Nanobody Mutations Against a CULT Domain

Target, a CULT domain-containing protein from Thermodesulfobacteriota: MYAFRNGGRQGDETTPSVRQKIEKKAGEDEALFCKSCSNRITHRDQTISVSGSHTHTFFNPDGIVFELGCFRNAPGCLPAGEVTSEFTWFSGHVWCFALCRVCGVHLGWHYEMGESVFLGLILARLRE

Starting nanobody, numbered sequentially along the chain: EVQLVESGGGLVQAGGSLRLSCVASGITSSYNMMAWYRQPPGNERDWVATILGSSGVYADSVKGRFTVSRDNAKNTLYLQMNSLEPEDTATYYCWDGDYEIWGQGTLVTVSS

This is the structural model for those sequences.
């Protein structure tokens, strides 16, 4: 019982200019891409808060600063490496690396606590 | 200043082996994510392998033939390439994902 075709929005008018912008905006203005290879990583509707905030700033042992955004899902990521709790930035969570599925660059970390899963993605490595 | 310098490229016959090295200066931690990429002549750069701590993740085209490893005491990333095929001919680049820097590349030519 669906009125949609070609991913269009329900009730949208189809003038040439409005239709062109709507078709161009069918999820793409809200998508987040790998900065290095333009692979689609996630979408802004996957944004979540963890420990009271969507964004978090952390340091690695070399003093490199990572500003993370937290996401429920990121289909463009590949979880990689062994799962560990060592040095976790999110208490109670185990983690592994999250790589871009296409180009393999490190985009962040895949976190788990029980059945709960989220991704902490390095915002500087994503683009709109 | 962080620099990456690749070496070990050359001409090798199909079925042969070659080990590439990437010496990293100015990097002091084993937490750095590093990777190998390759650019075949006239083509775009392709991902080859990424090292995460002591574990490697590989592109499908090289799984079982290539092994990435790291010697933290020497600040050196290695790519052991076995069972080489002509399709492996490329300039191989080292990448550090934390500093977002590339090496200059080393050419590997696999002859049939």

All structures and outcomes here are computed predictions, unverified by experiment.

Does the M33Y+W95L+G97Y variant bind more tightly than the incumbent, the best design so far? No, less tightly, the model predicts. In the incumbent, CDR1's M33 rests against target H106, while in CDR3, W95 grazes target V105 and G97's backbone hydrogen-bonds to target R125. The variant has no reliable pose, and no single mutation can be blamed.

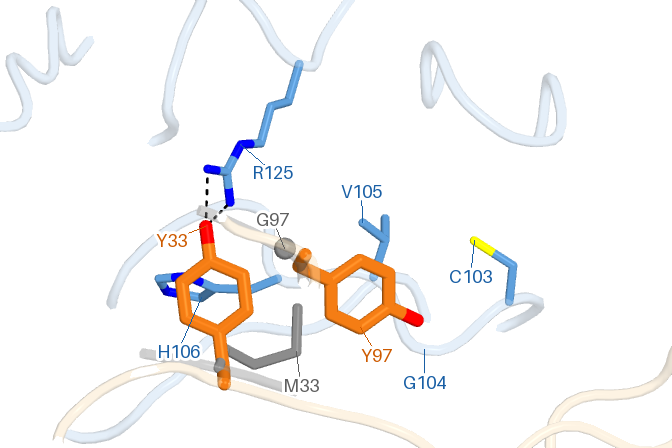
M33Y and G97Y with target C103 to H106 and R125, with old side chains gray, new ones orange and target residues blue. These views use one predicted model apiece and draw its polar contacts as dashes; only those that persist from model to model count as bonds in the text.

Is the effect of Y31H+G97P+Y99L on affinity enhancing, neutral or detrimental? Detrimental, by prediction. Binder Y31 lies against target P61 and F87, and binder Y99 against target I64. The mutations shrink both side chains and constrain the backbone at 97, but the resulting pose is too uncertain to show which matters.

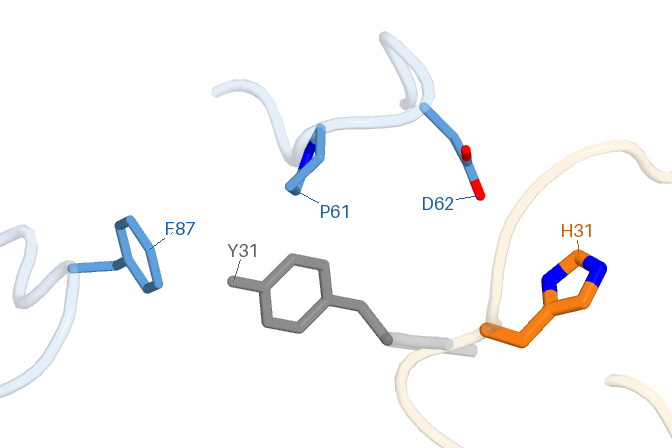
Y31H laid onto the earlier pose, with target P61, D62 and F87.

If T28I were the only difference from the incumbent, would binding stay the same? Yes, roughly, in the prediction. CDR1's T28 only brushes target D62, so its hydroxyl may matter little here, though the variant's placement is uncertain. The starting design remains the incumbent.

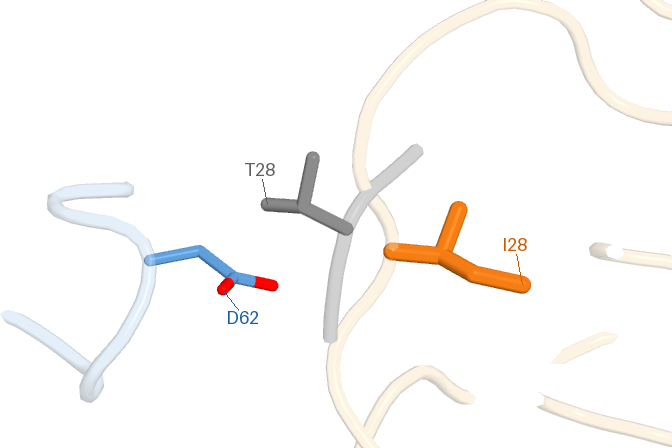
T28I with target D62.

Does L52Q affect binding? It seems to: predicted binding improves greatly. In CDR2, leucine contacts target A80 and F97. Glutamine lies along target G81, C96 and F97 and hydrogen-bonds to the backbone of target E82 and F97, suggesting that its amide satisfies polar groups that leucine cannot. Elsewhere, binder N32 gains a hydrogen bond to target N60, and binder Y31 and D98 gain contact with target W95 and F66, respectively. L52Q is carried forward.

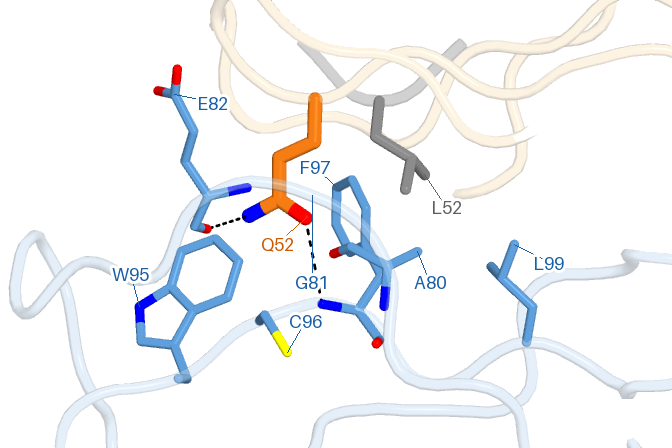
L52Q with target A80 to E82, W95 to F97, and L99.

Does E100D give tighter binding than the new incumbent? No, predicted binding is far weaker. CDR3's E100 forms a salt bridge with target R125, which aspartate hardly reaches. The charge is unchanged, so the shorter side chain is the likely problem. Binder N32 also loses its bond to target N60.

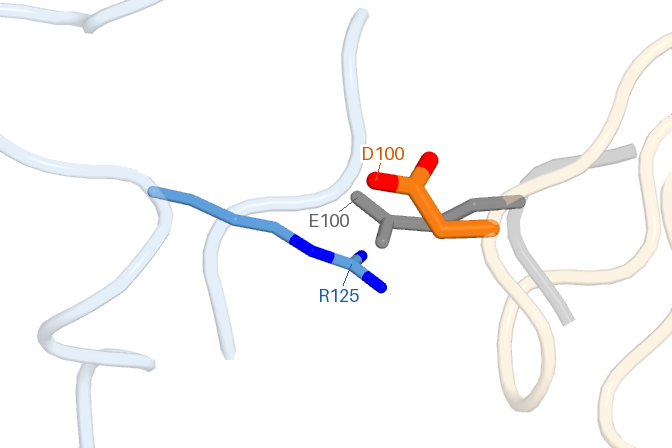
E100D with target R125.

How would you classify the effect of Y99L on affinity? Strongly detrimental, the model suggests. Binder Y99 now hydrogen-bonds to target D62 and packs against D62 and I64. Leucine has neither ring nor hydroxyl, which may explain why no dependable pose emerges.

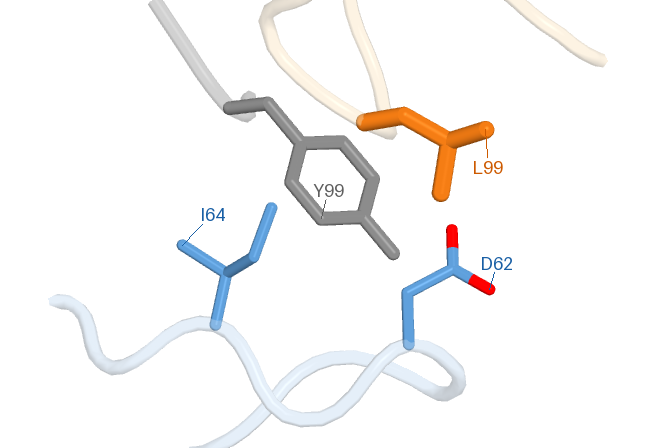
Y99L with target D62 and I64.

With N32Y+M33L+S55I as the only changes, would binding stay the same? No, it is expected to decrease. Binder N32's hydrogen bonds to target N60 and D62 give way to a tyrosine with no stable contact. Leucine at 33 keeps target F97 and H106 but loses L99 and V105, while CDR2's position 55 stays at the fringe. Binder D98 also approaches the like-charged target D62. Any of these could contribute.

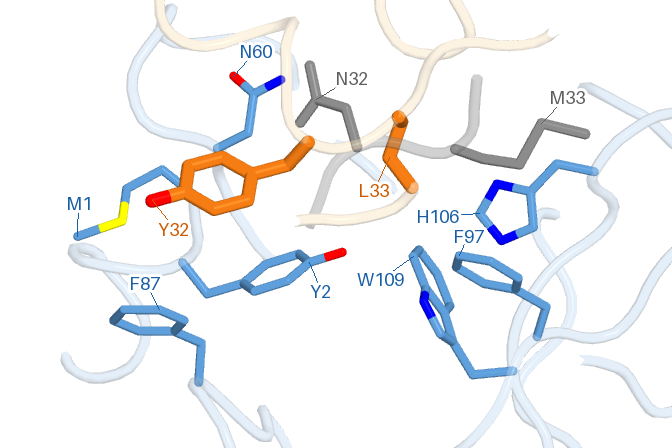
M33L and N32Y, with target residues including N60, F87, F97, H106 and W109.

Does N32L make a difference to binding? Apparently so: modelled binding weakens sharply, and the pose becomes unreliable. Leucine is close to asparagine in size but cannot make its side-chain hydrogen bonds, so target N60 and D62 probably need a polar partner that fits.

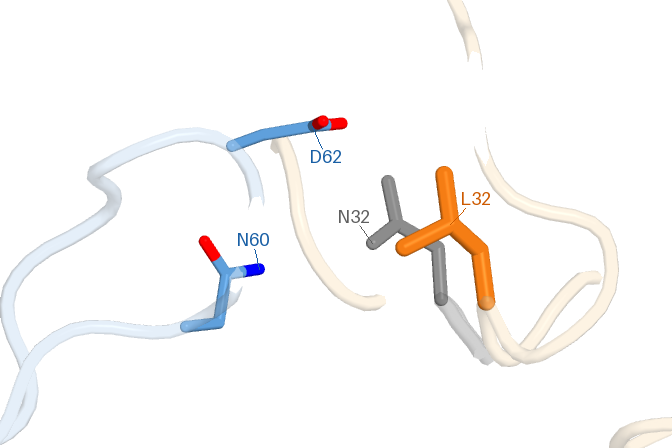
N32L laid onto the earlier pose, with target N60 and D62.

Does the G97R variant hold the target more tightly than the incumbent? No, less tightly, as computed. Arginine meets target H106, but glycine's backbone bond to target R125 disappears. The pose shifts, and binder T28, S29 and Y31 lose hydrogen bonds to target D62 or E86. A side chain here may be hard to accommodate without disturbing CDR1.

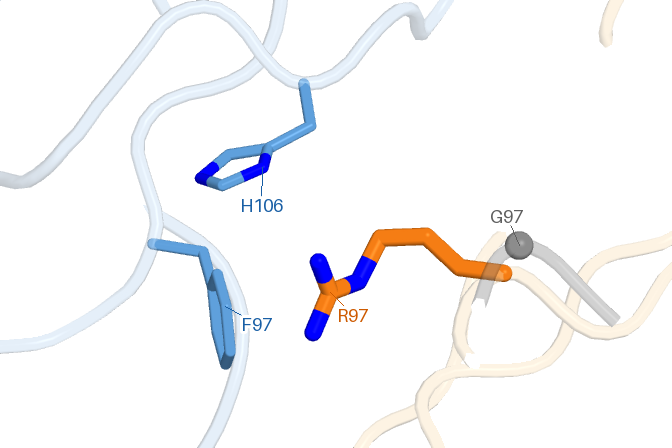
G97R with target F97 and H106, the old binder laid onto the new pose.

Is Y99T enhancing, neutral or detrimental? It is predicted to be severely detrimental, with no trustworthy pose. Threonine has a hydroxyl but, like leucine, is shorter than tyrosine. Covering target I64 while bonding to D62 appears to take tyrosine's ring and reach.

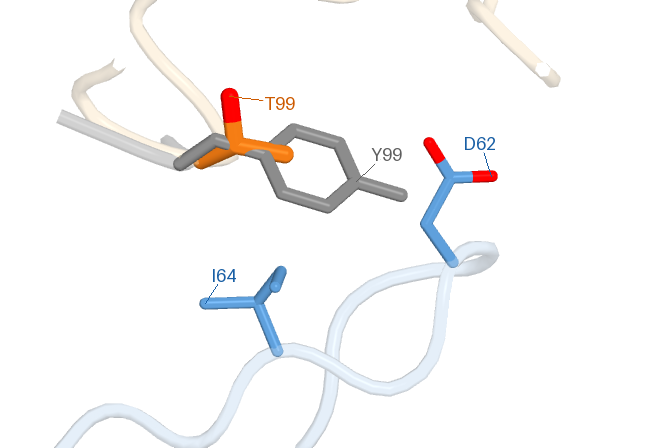
Y99T laid onto the earlier pose, with target D62 and I64.

Would binding be unchanged with S29I alone? No, it would fall steeply in the model. CDR1's S29 sits against target P61, its backbone bonded to target D62. A bulky, branched side chain may spoil that close approach, although the variant's pose is too uncertain to tell.

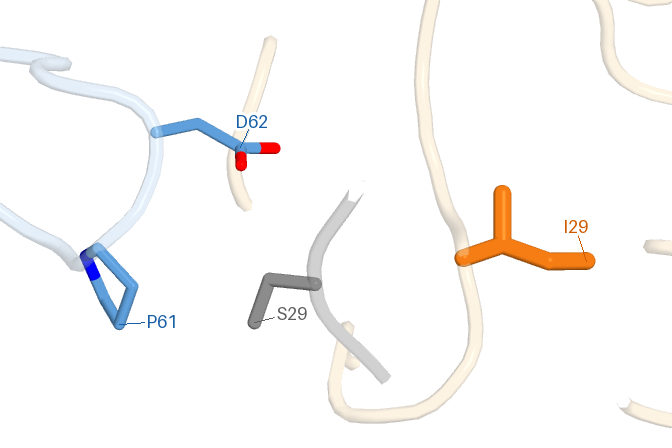
S29I laid onto the earlier pose, with target P61 and D62.

Does S55P alter binding? It seems to: predicted binding weakens greatly, leaving no clear pose. Binder S55 only skims target G81 and E82, so lost contacts explain little. Proline's rigid backbone may distort CDR2, which also carries Q52.

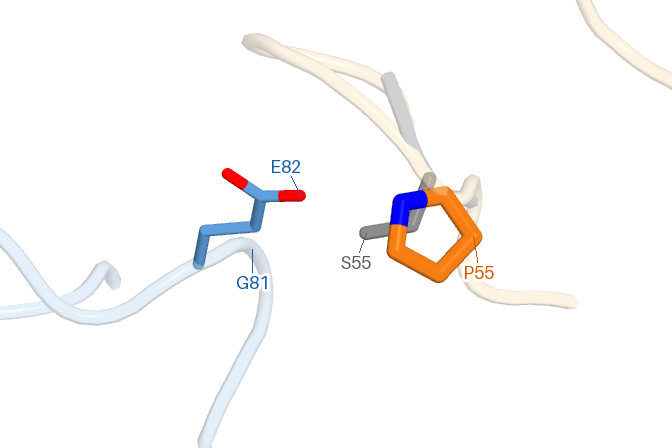
S55P with target G81 and E82.

Is the G97D variant a tighter binder than the incumbent? No, it is predicted to be weaker. Aspartate keeps the backbone bond to target R125 and adds a salt bridge to it and a hydrogen bond to target H106. However, binder D98 comes close to the like-charged target D62, and binder N32 loses its bond to target N60. As with arginine, disruption elsewhere may outweigh the local gain.

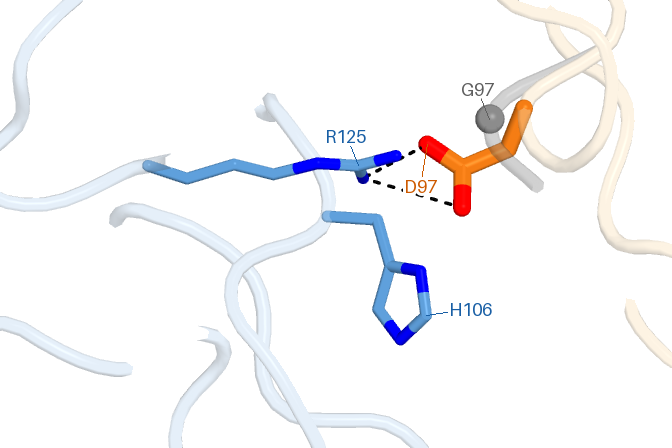
G97D with target H106 and R125.

Would you class M33F as enhancing, neutral or detrimental? Strongly enhancing, by prediction. Phenylalanine keeps methionine's contacts with target F97, L99 and H106 but gives up V105. Binder Q52 gains contact with target E82 and W95, while binder Y31 and framework Y37 lose hydrogen bonds. The contacts alone do not explain so large a gain, though a rigid, nonpolar ring may fit this largely hydrophobic patch better. M33F joins L52Q in the incumbent.

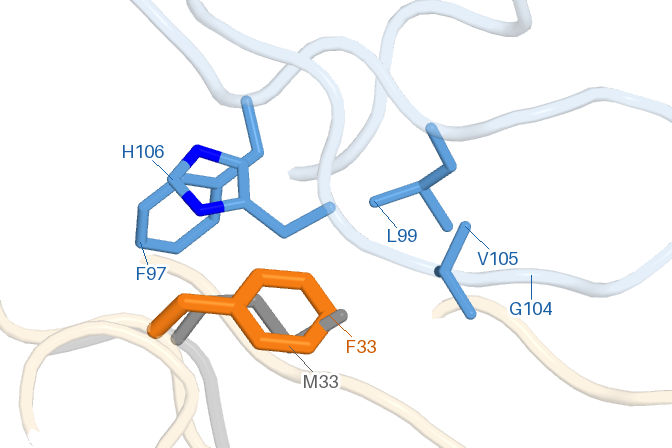
M33F with target F97, L99 and G104 to H106.

If Q52I were the only change, would binding hold steady? No, it is expected to drop sharply. Binder Q52 contacts target G81, E82, W95 and F97, with a backbone-to-backbone bond to E82. Isoleucine, in a different pose, touches target A80, G81 and F97 without that bond. Like leucine, it seems to lack the reach and polarity that suit this site.

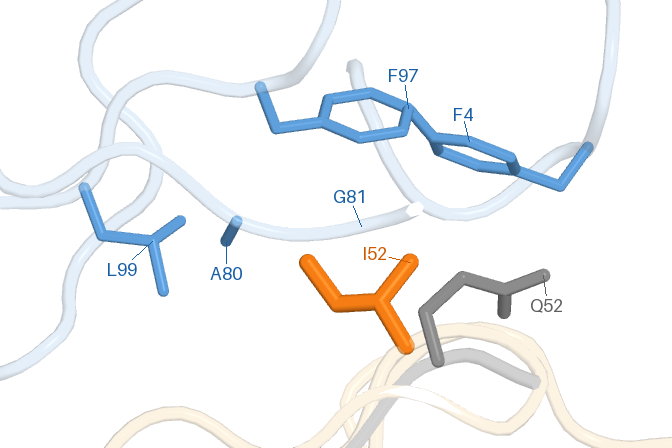
Q52I with target F4, A80, G81, F97 and L99, the old binder laid onto the new pose.

Does S55A+G56T+V57A affect binding? It appears to: predicted binding improves. The pose shifts, and binder position 55 trades target G81 and E82 for W95 and F97. Threonine at 56 makes light contact where glycine made no steady one, and alanine at 57 keeps target A80 and adds F97. Binder Y37 regains a bond to target G104's backbone, while binder T28 loses its bonds to target D62. Small alanines may let CDR2 settle against the aromatic rings, but the credit belongs to the set, which is carried forward.

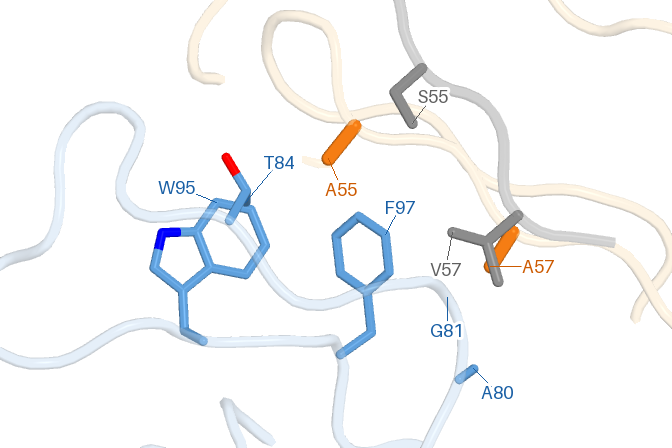
S55A and V57A with target A80, G81, T84, W95 and F97, the old binder laid onto the new pose.

The best design overall carries M33F+L52Q+S55A+G56T+V57A. It has a confidently modelled interface and is predicted to bind far better than the start.

Final nanobody: EVQLVESGGGLVQAGGSLRLSCVASGITSSYNFMAWYRQPPGNERDWVATIQGSATAYADSVKGRFTVSRDNAKNTLYLQMNSLEPEDTATYYCWDGDYEIWGQGTLVTVSS

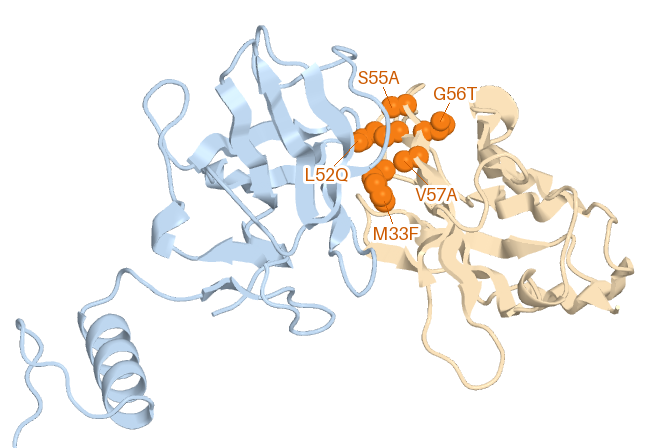
The final complex, with the target pale blue, the binder pale orange and the mutated side chains as orange spheres.

What, then, does this target want? Against target W95, F97, L99 and H106, the predictions favor phenylalanine at binder position 33, glutamine at 52 and, as a set, alanine, threonine and alanine at 55 to 57. Binder Q52 ends up hydrogen-bonded to target W109, so its partners vary with the pose. Along target N60 to I64, they favor keeping the binder's small S29, polar N32 and aromatic, hydrogen-bonding Y99. At target R125, they favor binder G97 and the full reach of E100. In the final model, binder Y31, Y37, W47, S54, W95 and D98 also support the interface, though none is tested alone.

The predictions argue against aliphatic replacements at binder positions 29, 32, 52 and 99, proline at 55, a shorter acid at 100, and either charge at 97, even one that adds a salt bridge.